Edits to a minibinder against a Bacteroides leucine-rich repeat domain-containing protein

Target sequence: MSETAFEGCANLDEFVVIDNKGAYSTQDGILYNRSKTKVVRCPLNKRGIINLPASIGTIGDYAFSSCTGITSIYITETGTIGSCAFSNCTNLESIHIADRWNTVTFIMDYAFENCVKLSSITIPACSKVWGEAFVGCIGMKEIHLKWGYLNSSDLGFLYRLNKDCKIFIPRGHLGTYMKYWTDIDRLVEE

Starting binder sequence: MFVFREGDFDEAEKEEVEARLRELLRSPDIRRLLRRGAGVIFTAGDSVSVVTRLRDGNYFIARLN

All structures and binding outcomes described here were computed predictions, and none was measured experimentally.

Trial 1. Arg5→Gln + Thr52→Val ranked higher than the starting design and became the baseline. Binder loop residue 5 moved from target Ala5 to Ser2. In strand 3, valine kept threonine's contacts with target Phe6 and Cys9 but lost Leu12. Replacing a hydroxyl with a methyl plausibly suited this nonpolar patch, although neither edit was tested alone.

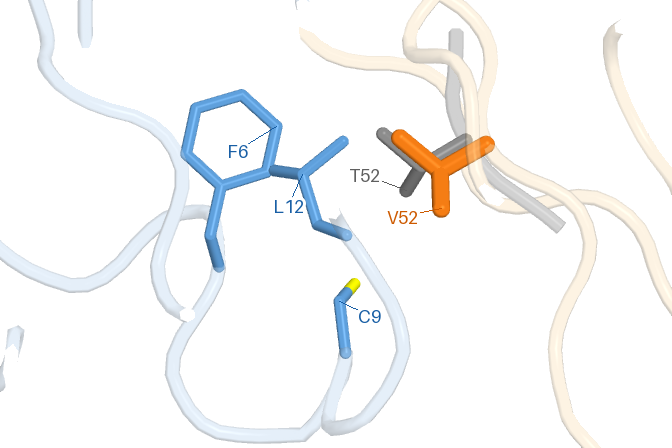
Thr52→Val beside target Phe6, Cys9 and Leu12, with the old side chain gray, the new one orange and target residues blue. Only one of the repeated predictions is pictured each time, with dashes for its possible hydrogen bonds; the text follows the consensus of the predictions, so the two can differ.

Trial 2. Ile41→Trp + Arg63→Tyr was predicted to destabilize the complex severely, leaving no reliable binding geometry. Ile41, in binder strand 2, had rested against target Phe15, Val17 and Leu31 while its backbone hydrogen-bonded to Val16, Ile18 and Asp19. Binder Arg63 had only grazed target Met1, so crowding of the paired strands by the bulky indole seemed the likelier cause.

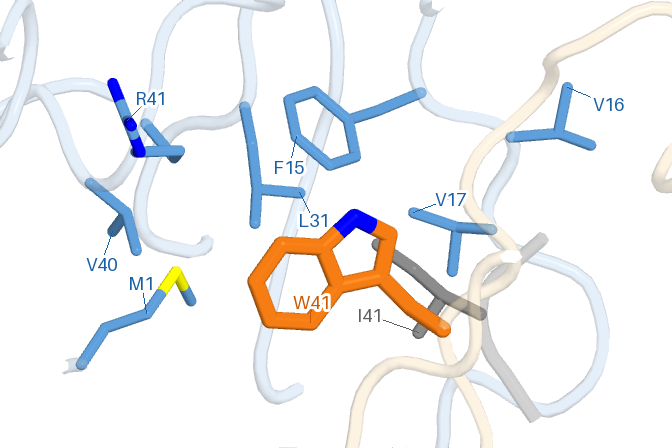
Ile41→Trp near target Phe15, Val16, Val17 and Leu31.

Trial 3. Arg20→His + Ile41→Trp ranked far below the baseline, and the binder again could not be placed with confidence. Arg20, in its first helix, had made only marginal contact with target Asp19. Two similar outcomes with different accompanying edits strengthened the inference that tryptophan did not fit at position 41.

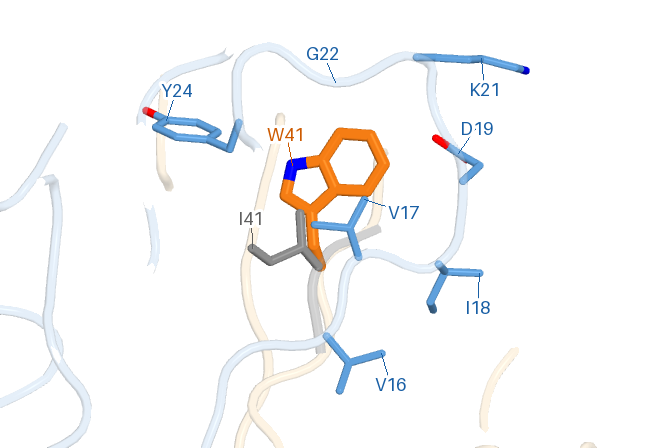
Ile41→Trp near target Val16, Val17, Ile18 and Asp19.

Trial 4. For Arg55→Val + Leu64→Phe, the predicted effect was negative. Binder loop residue 55 lost its faint contact with target Asn11. Near the binder's C-terminus, phenylalanine still met target Met1, Tyr24 and Leu31, but lacked the hydrogen bond from leucine's backbone to Tyr24. Binder residues 41 and 42 also lost backbone bonds to target Asp19, suggesting that the larger ring shifted the strand pairing.

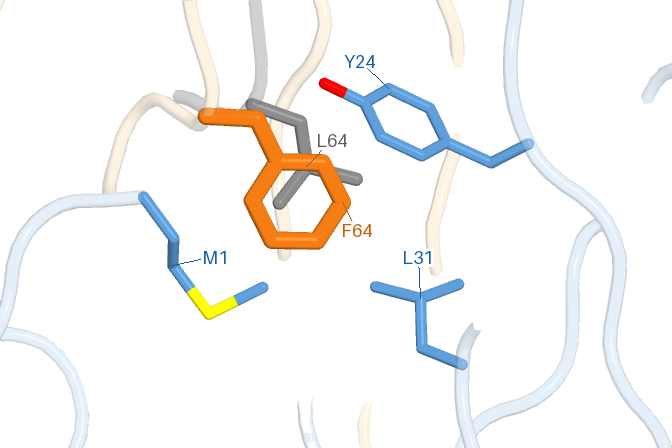
Leu64→Phe beside target Met1, Tyr24 and Leu31.

Trial 5. Val52→Ala + Arg55→His left the ranking essentially unchanged, and the baseline was retained. The shorter alanine reached target Cys9 but no longer Phe6, while His55 formed a backbone hydrogen bond with target Gly8. That gain may have offset the reduced packing and a lost backbone bond between binder Phe42 and target Asp19.

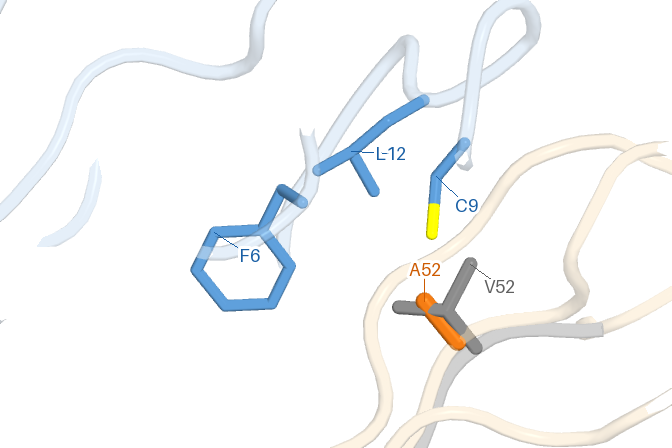
Val52→Ala beside target Phe6, Cys9 and Leu12.

Trial 6. Ile41→Val + Ala62→Ile was predicted to stabilize the complex, and both edits were carried forward. Val41 preserved the backbone pairing and touched target Val16 and Val17, giving up Phe15 and Leu31. In binder strand 4, Ala62 had scarcely reached target Ala5, whereas isoleucine packed against both Ala5 and Phe6. Filling this space probably helped, though the two contributions could not be separated.

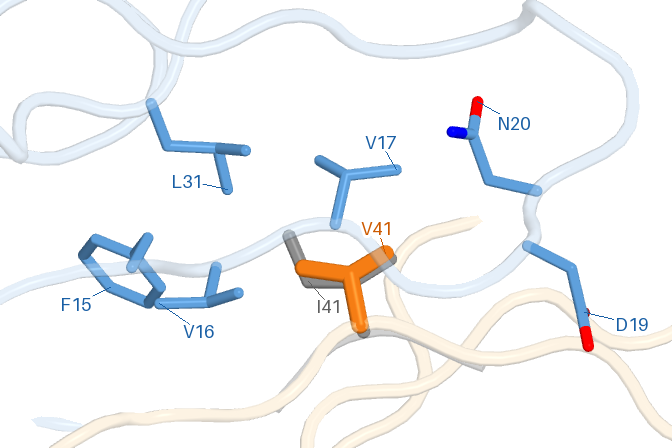
Ile41→Val near target Phe15, Val16, Val17 and Leu31.

Trial 7. Ala38→Ser + Val52→Met ranked lower than the new baseline. In binder strand 2, serine kept alanine's contact with target Glu14 and added a hydrogen bond to it. Met52 reached target Phe6 as well as Cys9, but binder Val50 lost Phe6, so the longer side chain may simply have displaced its neighbor.

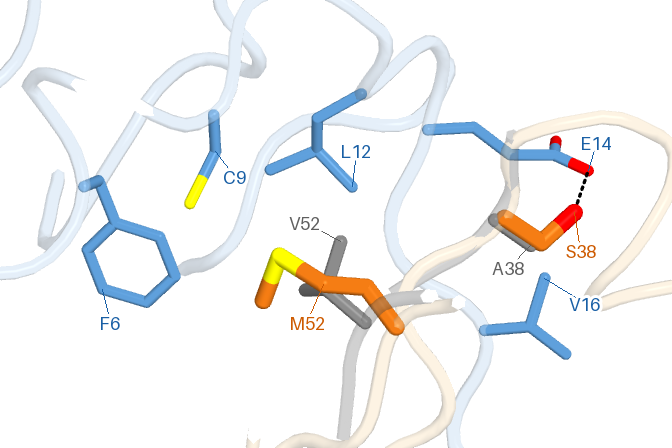
Ala38→Ser + Val52→Met near target Phe6, Cys9, Leu12 and Glu14.

Trial 8. The predicted effect of Asp8→Glu + Arg55→Gln was neutral, so neither edit was kept. Binder loop residue 8 stayed at the fringe, brushing target Ser2 and now also Met1. Gln55 lay against target Asn11 as arginine had, suggesting that this contact did not require a positive charge.

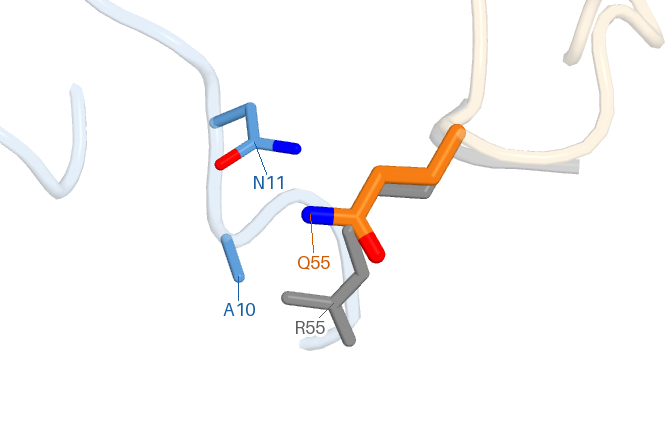
Arg55→Gln beside target Ala10 and Asn11.

Trial 9. Gln5→Arg + Ala38→Ser had a negative predicted effect. Restoring the binder's original arginine kept the contact with target Ala5 but lost Ser2. Ser38 again hydrogen-bonded to target Glu14, and again the design fell behind. That bond perhaps failed to repay the cost of removing water from both polar groups, although the reversion could also have been responsible.

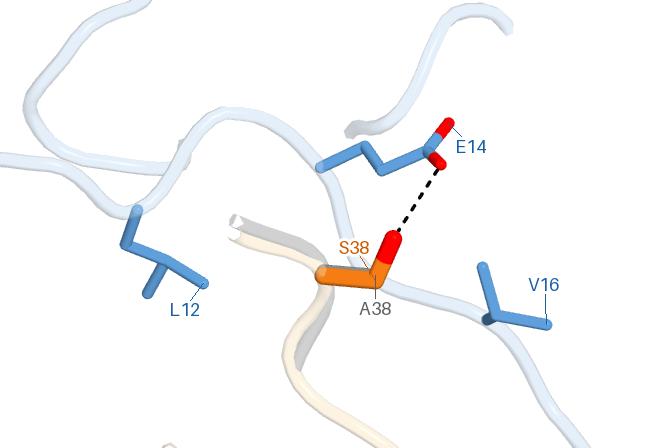
Ala38→Ser near target Leu12, Glu14 and Val16.

Trial 10. Arg55→Tyr + Ile62→Val was predicted to destabilize the complex. Tyrosine only skimmed target Asn11, against which arginine had packed. Val62, one carbon smaller than isoleucine, retained target Ala5 but lost Phe6. Although other contacts rearranged, the result was consistent with binder position 62 needing enough length to reach that ring.

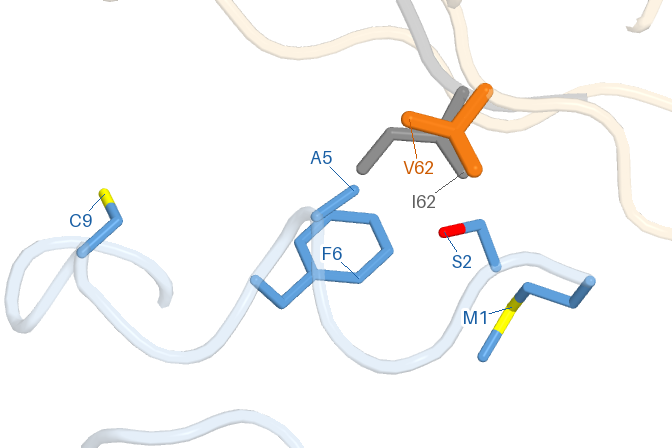
Ile62→Val near target Ala5 and Phe6.

Trial 11. Gly39→Ala + Asn65→Ala ranked below the baseline. Binder residue 39, in strand 2, kept its backbone bonds to target Glu14 and Val16, and its new methyl met Leu12 and Phe15. The binder's terminal residue remained marginal to target Tyr24. However, binder Val52 and Phe60 lost target Cys9, and Arg55 lost Asn11, as though the methyl had wedged the surfaces apart.

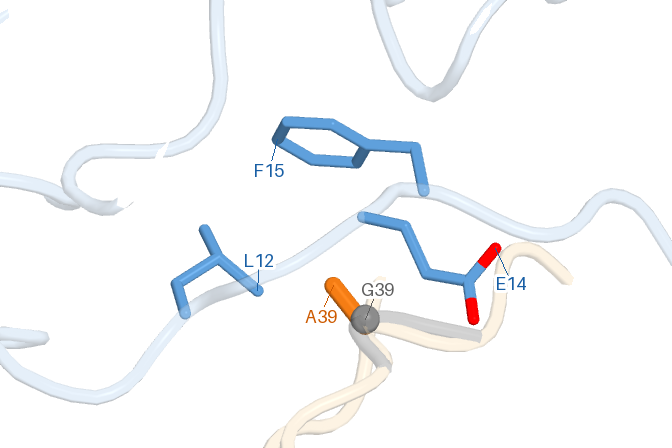
Gly39→Ala beside target Leu12, Glu14 and Phe15.

Trial 12. With Gly39→Ala + Leu64→Glu, the predicted effect was strongly negative. Ala39 again touched target Phe15, and the binder's Phe60 and Arg55 again lost their contacts. Glu64 hydrogen-bonded to target Met1 and Tyr24 but gave up leucine's packing against Leu31. Placing a carboxylate in this largely hydrophobic site probably added to any penalty from the alanine.

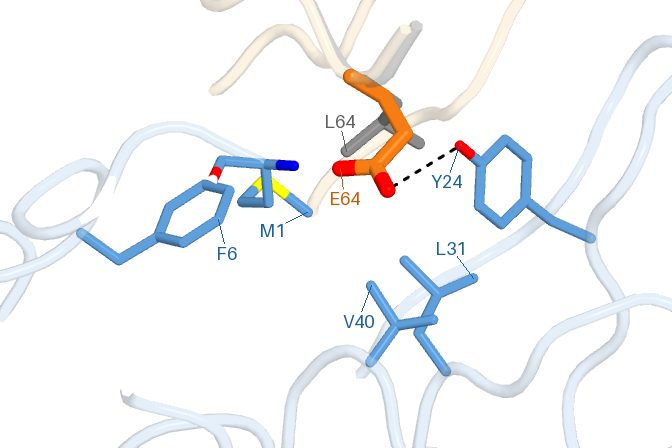
Leu64→Glu near target Met1, Tyr24 and Leu31.

Trial 13. Val52→Trp + Leu64→Met ranked much lower than the baseline. Tryptophan exchanged target Cys9 for Phe6 and Leu12, while binder Phe60 also lost Cys9, possibly through crowding. Met64 held on to target Tyr24 but not Met1 or Leu31. Either edit could have contributed, but hydrophobicity without a matching shape appeared insufficient.

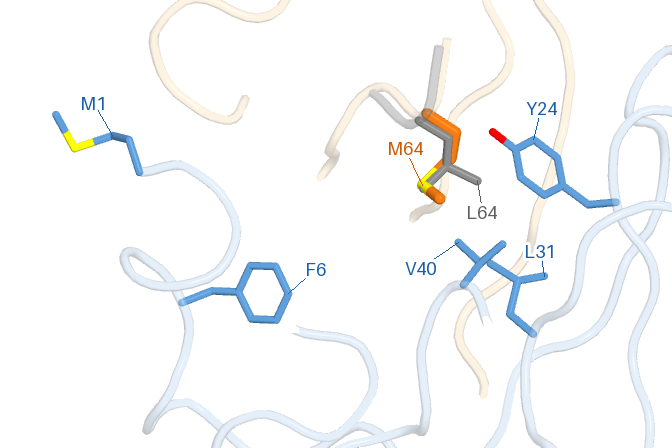
Leu64→Met near target Met1, Tyr24 and Leu31.

Trial 14. Ala38→Met + Asn65→Arg was predicted to destabilize the complex markedly. Met38 extended beyond target Glu14 to Val16, while Leu33 in the binder's second helix lost that same valine. Arg65 settled against target Tyr24, which asparagine had hardly reached. Methionine may have displaced the helix contact, but these changes did not explain so large a decline.

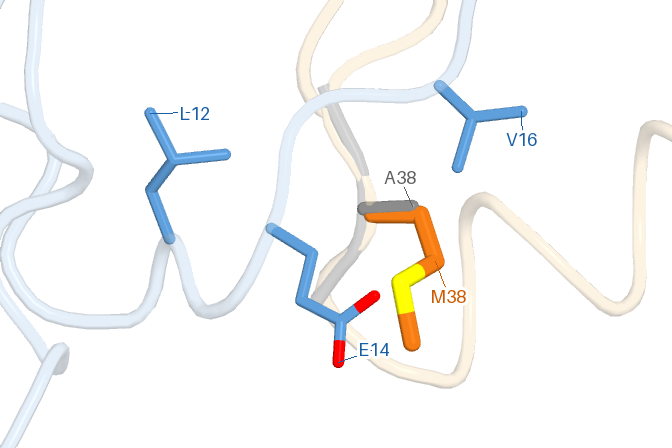
Ala38→Met beside target Leu12, Glu14 and Val16.

Trial 15. For Thr43→Ser + Phe60→Lys, the predicted effect was positive, and the pair entered the baseline. In binder strand 2, the smaller serine stayed hydrogen-bonded to target Asp19 and added contacts with Asn20 and Lys21. In strand 4, residue 60 traded packing on target Cys9 for hydrogen bonds to the backbone of Thr4, Ala5 and Glu7. Lysine's amino group plausibly suited this loop's carbonyls, although its contribution was not isolated.

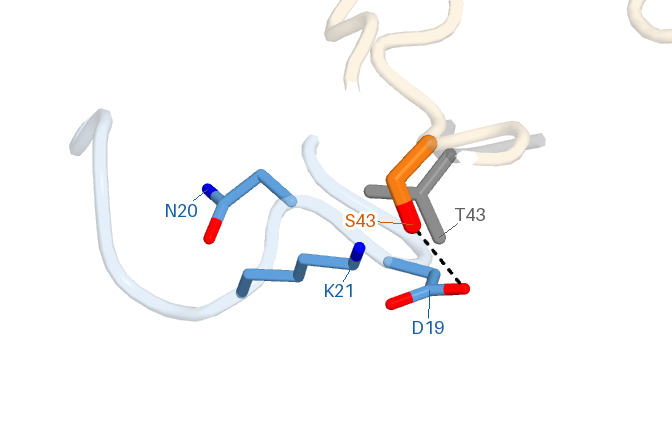
Thr43→Ser beside target Asp19, Asn20 and Lys21.

The best design overall carried Arg5→Gln + Ile41→Val + Thr43→Ser + Thr52→Val + Phe60→Lys + Ala62→Ile. It ranked far higher than the starting design, and its interface was predicted with confidence.

Final binder sequence: MFVFQEGDFDEAEKEEVEARLRELLRSPDIRRLLRRGAGVVFSAGDSVSVVVRLRDGNYKIIRLN

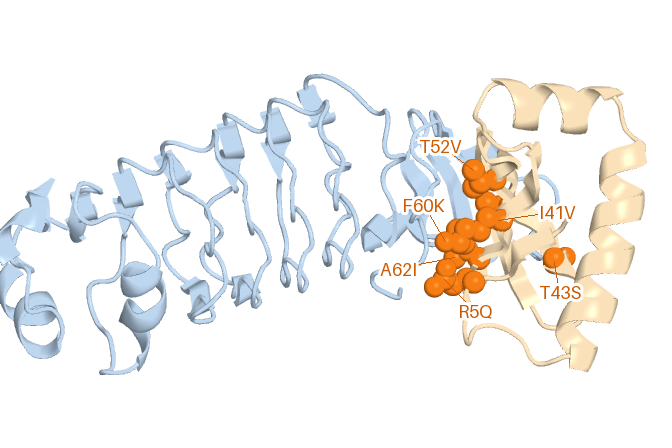
The final complex, with the target pale blue, the binder pale orange and side chains that differ from the start as orange spheres.

The predictions favored an intact backbone pairing of binder residues 37–43 with target Asp13–Asp19, lined by compact side chains: Ala38, Gly39, Val41 and Ser43. Beside it, they favored medium aliphatic residues, with Val50, Val52 and Ile62 covering the target patch of Ala5, Phe6, Cys9, Leu12 and Phe15, and Leu64 meeting target Tyr24 and Leu31. At the rim, they favored hydrogen-bond donors: Gln5 and Lys60 toward the target's N-terminal loop, and arginine or glutamine at position 55 toward target Asn11.

Because edits came in pairs, these preferences remained inferences. The predictions argued against tryptophan at binder position 41, larger residues at 38, 39 and 52, a shorter one at 62, and phenylalanine, glutamate or methionine at 64, even where these made new contacts.